Scientist: The target is an allene oxide cyclase barrel-like domain-containing protein from Actinomycetes.

Target sequence: MAEDKVMKFVAKPINREVFKNGSSETNIGDRSLFTHALFRDGEEVGFDGGACTVVRIEDDGRYYILCNVSMMLPEGTIAFQTFVEEVFPPPPFYAAITGGTGEYRGISGEMHIDPASPDTHYYTLYLD

Starting minibinder: MTEEELKERIAELEEAREIVEEARKEAQAAGDLASTRVLRNKEQNLYRDWAELVGMLSRVQAQ

Co-folded model of the target and the binder:
């Protein structure tokens, strides 16, 4: 039986690259690639890397992204996935924990992501 | 860029974002899909420019 467990990190953007299939508007297949430095209790403990892809666009320009991210930590990796409308400014959202490696083998649950400011995001993992 | 220059540019982008947001909301209320789409694109691009400068300011202030 898994213990009820909460993990918290602060994620700080390192880099972001945007690849667009068109010149002026959002298009299906547009992609962003990014990494964040990860902090726990004020100490840098690792980083994550991820990608979001535009997979659906509405007639009024709203669009939806599918994102996959993996956190590289000293004890192993944790992966998560989300599917959301991309909104500016971005609201908090949830992602599904899709798996892990090393000490995180068998990890499951969900995580809350609060993109509170452009340079500071808060991760809270709710583990099963 | 200096801290003061970043703050000035951030304020300019915030003003621009407010103007475009208001225009987009008006187009949306009028059911003008084409204008709504264009203005939403502008909002998004202005937000990205703003976010980049805010990140730079934060790093400057942390030093």
């Amino acid at each position: 039986m898994a213990e009820d467990k909460v993990m918290k990190f602060v994620a700080k953007p390192i880099n972001r690259e945007v690849f667009k299939n068109g010149s002026s508007e959002t298009n299906i297949g547009d992609r962003s690639l990014f990494t964040h430095a990860l902090f726990r209790d004020g100490e840098e403990v690792g980083f994550d890397g991820g990608a979001c892809t535009v997979v659906r666009i509405e007639d009024d320009g709203r669009y939806y992204i599918l994102c996959n991210v993996s956190m590289m930590l000293p004890e192993g990796t944790i992966a998560f996935q989300t599917f959301v409308e991309e909104v500016f400014p971005p609201p908090p959202f949830y992602a599904a924990i899709t798996g892990g490696t090393g000490e995180y083998r068998g990890i499951s649950g969900e995580m809350h992501i609060d993109p509170a400011s452009p340079d500071t995001h808060y991760y809270t993992l709710y583990l099963d | 860029m200096t801290e003061e220059e970043l703050k000035e540019r951030i304020a300019e982008l915030e003003e621009a974002r407010e103007i475009v947001e208001e225009a987009r909301k008006e187009a949306q209320a009028a059911g003008d899909l084409a204008s709504t789409r264009v203005l939403r694109n502008k909002e998004q691009n202005l937000y990205r420019d703003w976010a980049e400068l805010v990140g730079m300011l934060s790093r400057v202030q942390a030093q």

Colleague: All structures and outcomes here come from computation rather than measurement.

Scientist: The first trial is Q44K, in the binder's second helix. What happens?

Colleague: It ranks far higher and becomes the working design. Like the glutamine, the lysine hydrogen-bonds to target T26 and rests against Y63 and F88, although it brings a positive charge near target K20. Binder R48 also gains contact with target R16 and a salt bridge to E86. That adjustment may contribute, but the contacts don't fully explain so large a gain.

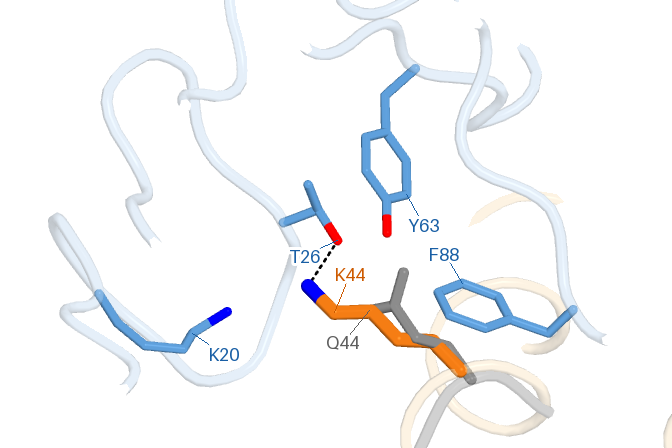
Q44K beside target K20, T26, Y63 and F88, with the old side chain gray, the new one orange and target residues blue. Only one of the repeated predictions is pictured each time, with dashes for its possible hydrogen bonds; the text follows the consensus of the predictions, so the two can differ.

Scientist: What about R17V in the first helix, with G55H in the second?

Colleague: The pair ranks lower and is dropped. Binder R17 only grazes target P89, and valine makes no lasting contact. Histidine brushes target P13 and D119, where glycine had no steady partner. These small changes don't reveal which mutation is responsible.

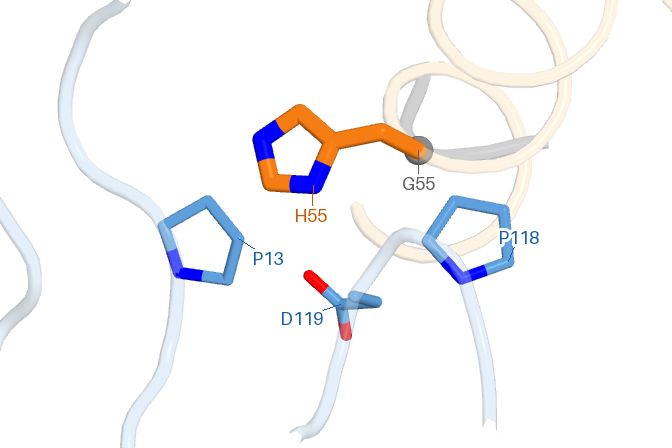
G55H near target P13, P118 and D119.

Scientist: How does Y47V fare?

Colleague: It is computed to be strongly unfavorable, so Y47 stays. The tyrosine lies against target F88, P89 and P90, while valine reaches only F88. Aromatic rings stack well on prolines, and losing that broad surface probably explains the drop.

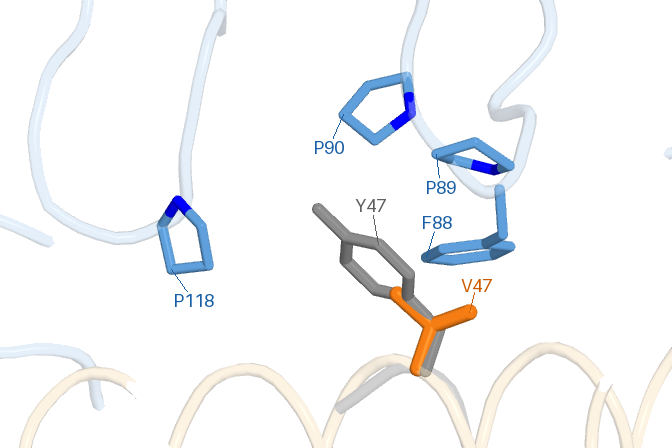
Y47V with target F88, P89, P90 and P118.

Scientist: And L33I together with R48F?

Colleague: That ranks higher, and both join the working design. Isoleucine keeps leucine's contact with target D60 and adds D59. Phenylalanine gives up arginine's salt bridge to target E86, but removes a positive charge beside R16 and nestles against R16 and F88. Binder K44 gains a hydrogen bond to target Y63, and binder N41 one to the T26 backbone. Relieving repulsion could help, though neither mutation can be credited alone.

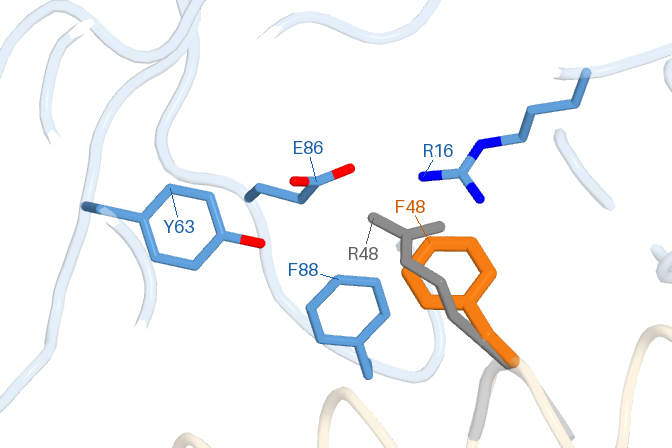
R48F among target R16, Y63, E86 and F88.

Scientist: What does A51W do?

Colleague: The ranking is about the same, and alanine stays. Alanine touches target P118, and tryptophan extends to P13 and R16 as well. There seems to be room for a ring, but more contact brings no predicted benefit.

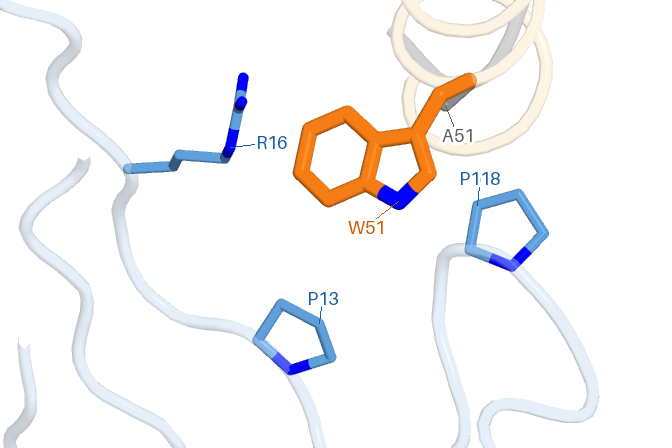
A51W beside target P13, R16 and P118.

Scientist: How about R17K?

Colleague: It is computed to be neutral and isn't kept. Lysine preserves the charge and loses arginine's glancing contact with target P89, which suggests that contact matters little.

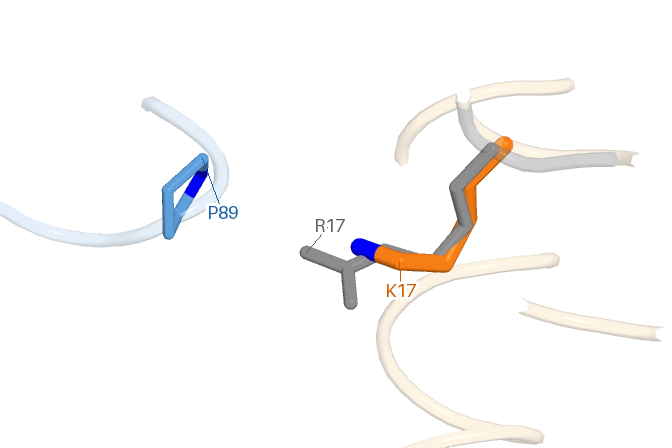
R17K near target P89.

Scientist: Suppose R37Y and K44N go in together.

Colleague: The design ranks lower, so neither is adopted. Tyrosine still touches target D60 and G61, but can only lean on E25, where arginine forms a salt bridge. The shorter asparagine keeps target F88 while losing T26 and Y63. Binder F48 also leaves target R16. New hydrogen bonds from binder R17 and N45, to the backbones of target F88 and S24 respectively, apparently don't compensate. Either mutation could be costly.

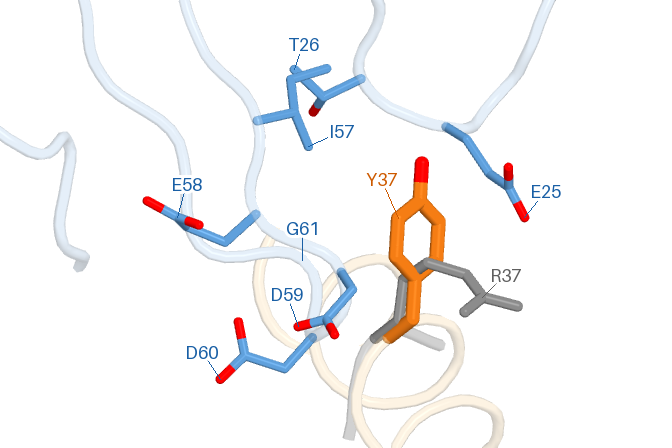
R37Y with target E25, T26 and the stretch from I57 to G61.

Scientist: What about K44I alone?

Colleague: It ranks far lower, and lysine stays. Isoleucine touches target F88, but loses the packing against Y63 and the hydrogen bonds to T26 and Y63. Glutamine and lysine both reach T26 and Y63, while asparagine and isoleucine don't, so the position appears to need length and a polar tip.

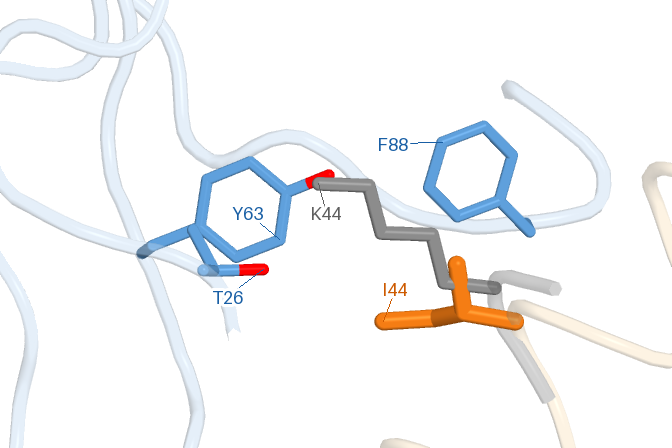
K44I beside target T26, Y63 and F88.

Scientist: Does T36Y change anything?

Colleague: It is computed to be highly unfavorable and is discarded. Threonine sits against target D60, and tyrosine covers G61 too, but its neighbors shift. Binder I33 loses target D59, binder R37 loses D60, and binder R40 gives up its hydrogen bond to the D60 backbone while gaining partners in target E85 and E86. The ring probably crowds the D60 loop and disturbs the fit around it.

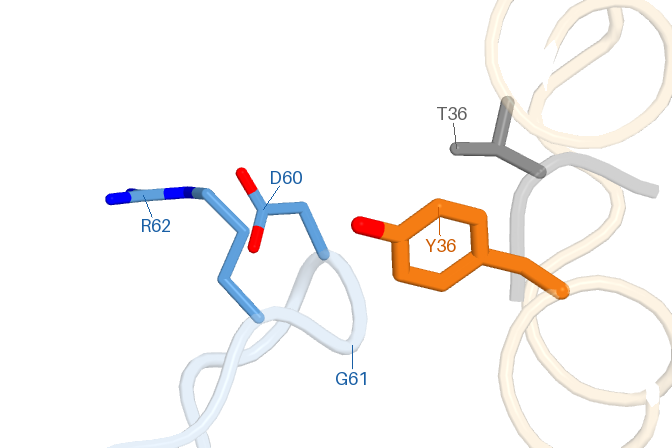
T36Y against target D60, G61 and R62.

Scientist: And F48Y?

Colleague: It ranks about level, so the working design keeps phenylalanine. Both rings lie against target R16 and F88. The added hydroxyl hydrogen-bonds to R16 and E86, while binder N41 loses a hydrogen bond to target T26. The changes may offset each other, and either ring seems to serve.

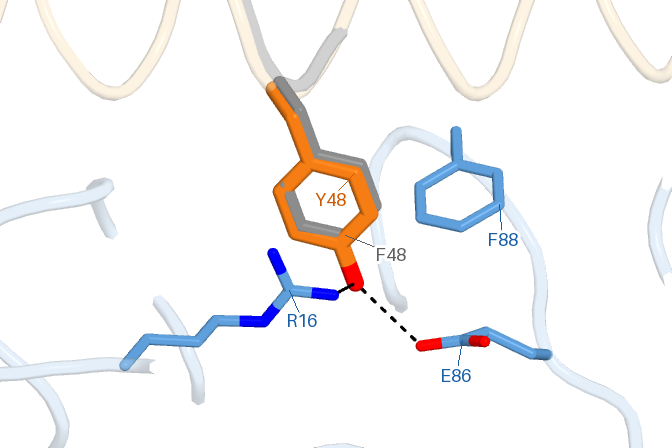
F48Y with target R16, E86 and F88.

Scientist: What comes of Q28E, in the first helix?

Colleague: The ranking hardly moves, and glutamine stays. It has no steady target contact, and glutamate only places a negative charge near target D60. Any repulsion seems too weak to matter.

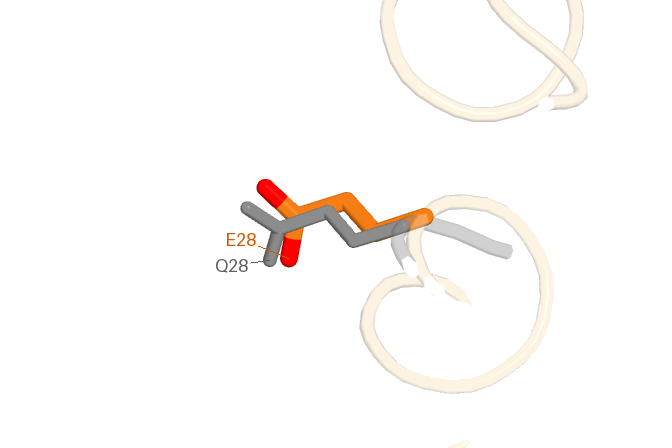
Q28E, with no target residue close enough to be drawn.

Scientist: How do W50I and S58Y do as a pair?

Colleague: They rank much lower and are left out. Tryptophan rests on target P118, which isoleucine scarcely reaches. Serine touches and hydrogen-bonds to target D119, whereas tyrosine meets target K12 instead. Both lose hold of the same loop, a likely cause, though their shares can't be separated.

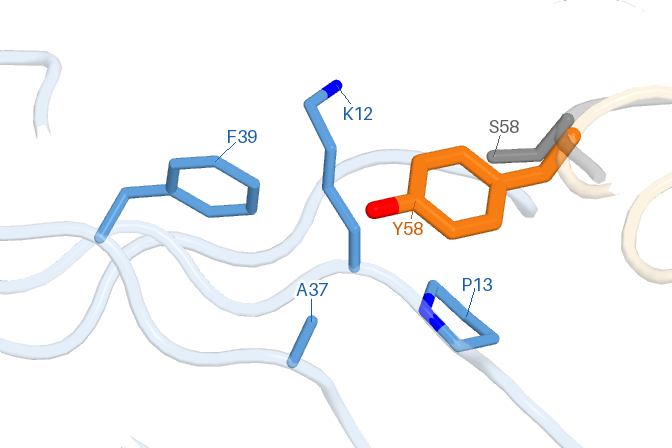
S58Y with target K12, P13, A37 and F39, with the old binder overlaid on the new pose.

Scientist: What about N41Q with G55V?

Colleague: This combination is computed to be favorable, and the working design takes both. Glutamine repeats asparagine's contact with target E25 and its hydrogen bonds to the T26 side chain and backbone. Valine supplies a side chain where glycine had none, fitting against target P13, P118 and D119. Binder R59 also gains hydrogen bonds to the backbone of target P13 and I14. The new contacts cluster around the valine, but this trial doesn't isolate its effect.

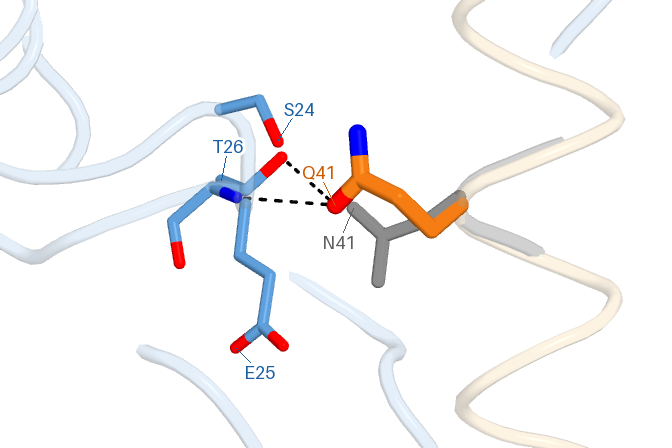
N41Q beside target S24, E25 and T26.

Scientist: And Y47I combined with V54E?

Colleague: That ranks far lower, so both are set aside. Isoleucine holds target F88 but loses P89 and P90, as valine did at 47. Glutamate still touches target P118, though it puts a charge against a nonpolar ring. Given Y47V, losing the tyrosine could be enough, and the glutamate's own effect is uncertain.

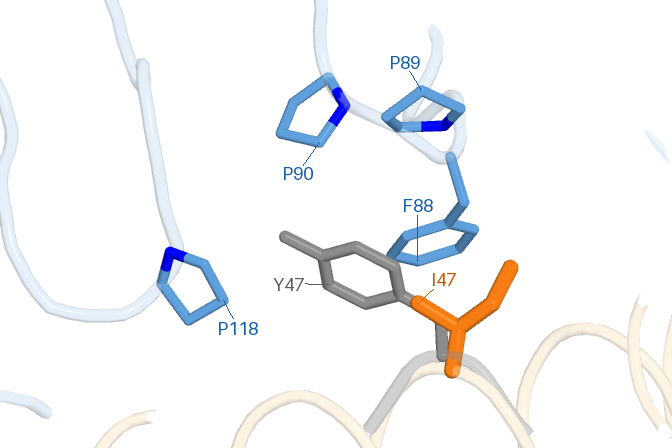
Y47I with target F88, P89, P90 and P118.

Scientist: How does V55I compare?

Colleague: It is computed to be essentially neutral, and valine remains. Both side chains meet target P13, P118 and D119, so the extra carbon seems to add little.

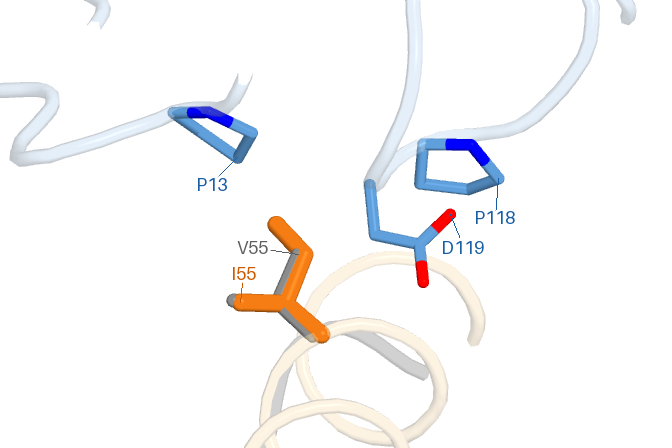
V55I against target P13, P118 and D119.

Scientist: What happens with R17Y and V54P?

Colleague: Together they are computed to be very unfavorable, and neither is kept. Tyrosine trades arginine's faint contact with target P89 for a hydrogen bond to the F88 backbone. Proline loses valine's contact with target P118. Binder V55 also lets go of target P13 and P118, and binder S58 loses its hydrogen bond to D119. Proline has no backbone amide hydrogen and tends to bend helices, making it the likelier cause, though it isn't tested alone.

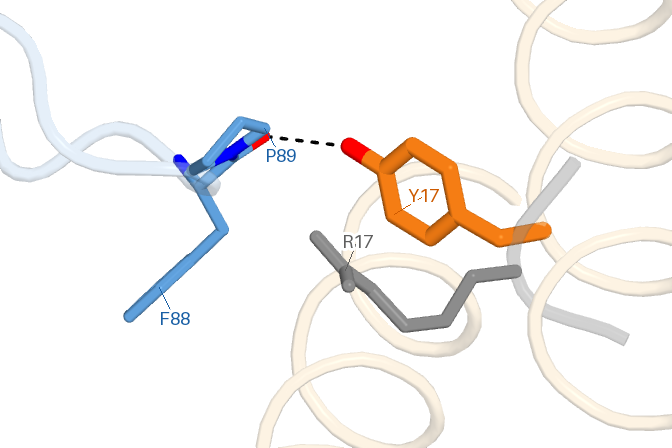
R17Y near target F88 and P89.

Scientist: Which design is best overall?

Colleague: The one carrying L33I, N41Q, Q44K, R48F and G55V. It ranks far above the start, and its interface is predicted with confidence.

Final sequence: MTEEELKERIAELEEAREIVEEARKEAQAAGDIASTRVLRQKEKNLYFDWAELVVMLSRVQAQ

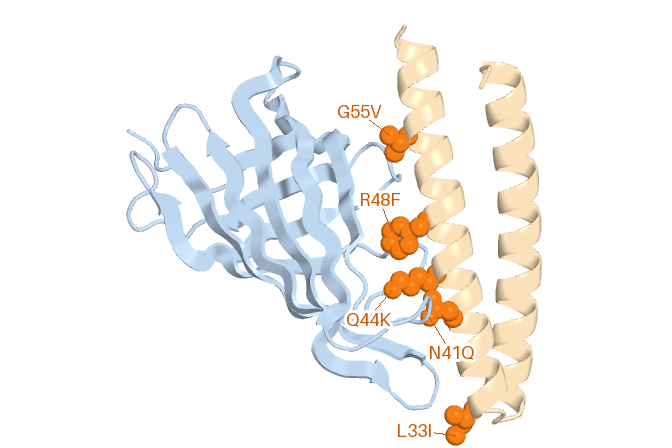
The whole final complex, with the target pale blue, the binder pale orange and side chains that differ from the start as orange spheres.

Scientist: So what does this target want from a binder?

Colleague: The predictions favor one continuous helix, here the second, carrying the interface. At its middle, they favor lysine at binder position 44, long and polar enough to reach target T26 and Y63, and tyrosine at 47 across target F88, P89 and P90. Either phenylalanine or tyrosine suits 48, against target R16 and F88, and an amide at 41 hydrogen-bonds to target T26.

At one end, binder I33, R37 and R40 hold the target's D60 loop, with a small threonine preferred over tyrosine at 36. At the other, binder W50, A51, V54 and valine or isoleucine at 55 surround target P118, while binder S58 hydrogen-bonds to target D119 and binder R59 to the backbone of target P13 and I14. Several of these preferences rest only on paired mutations or modelled contacts.

The predictions argue against short or purely nonpolar side chains at 44, branched aliphatic ones at 47, a bulky ring at 36 and, less certainly, proline within the helix. They favor preserving these fits over simply adding contacts, which can leave the ranking unchanged.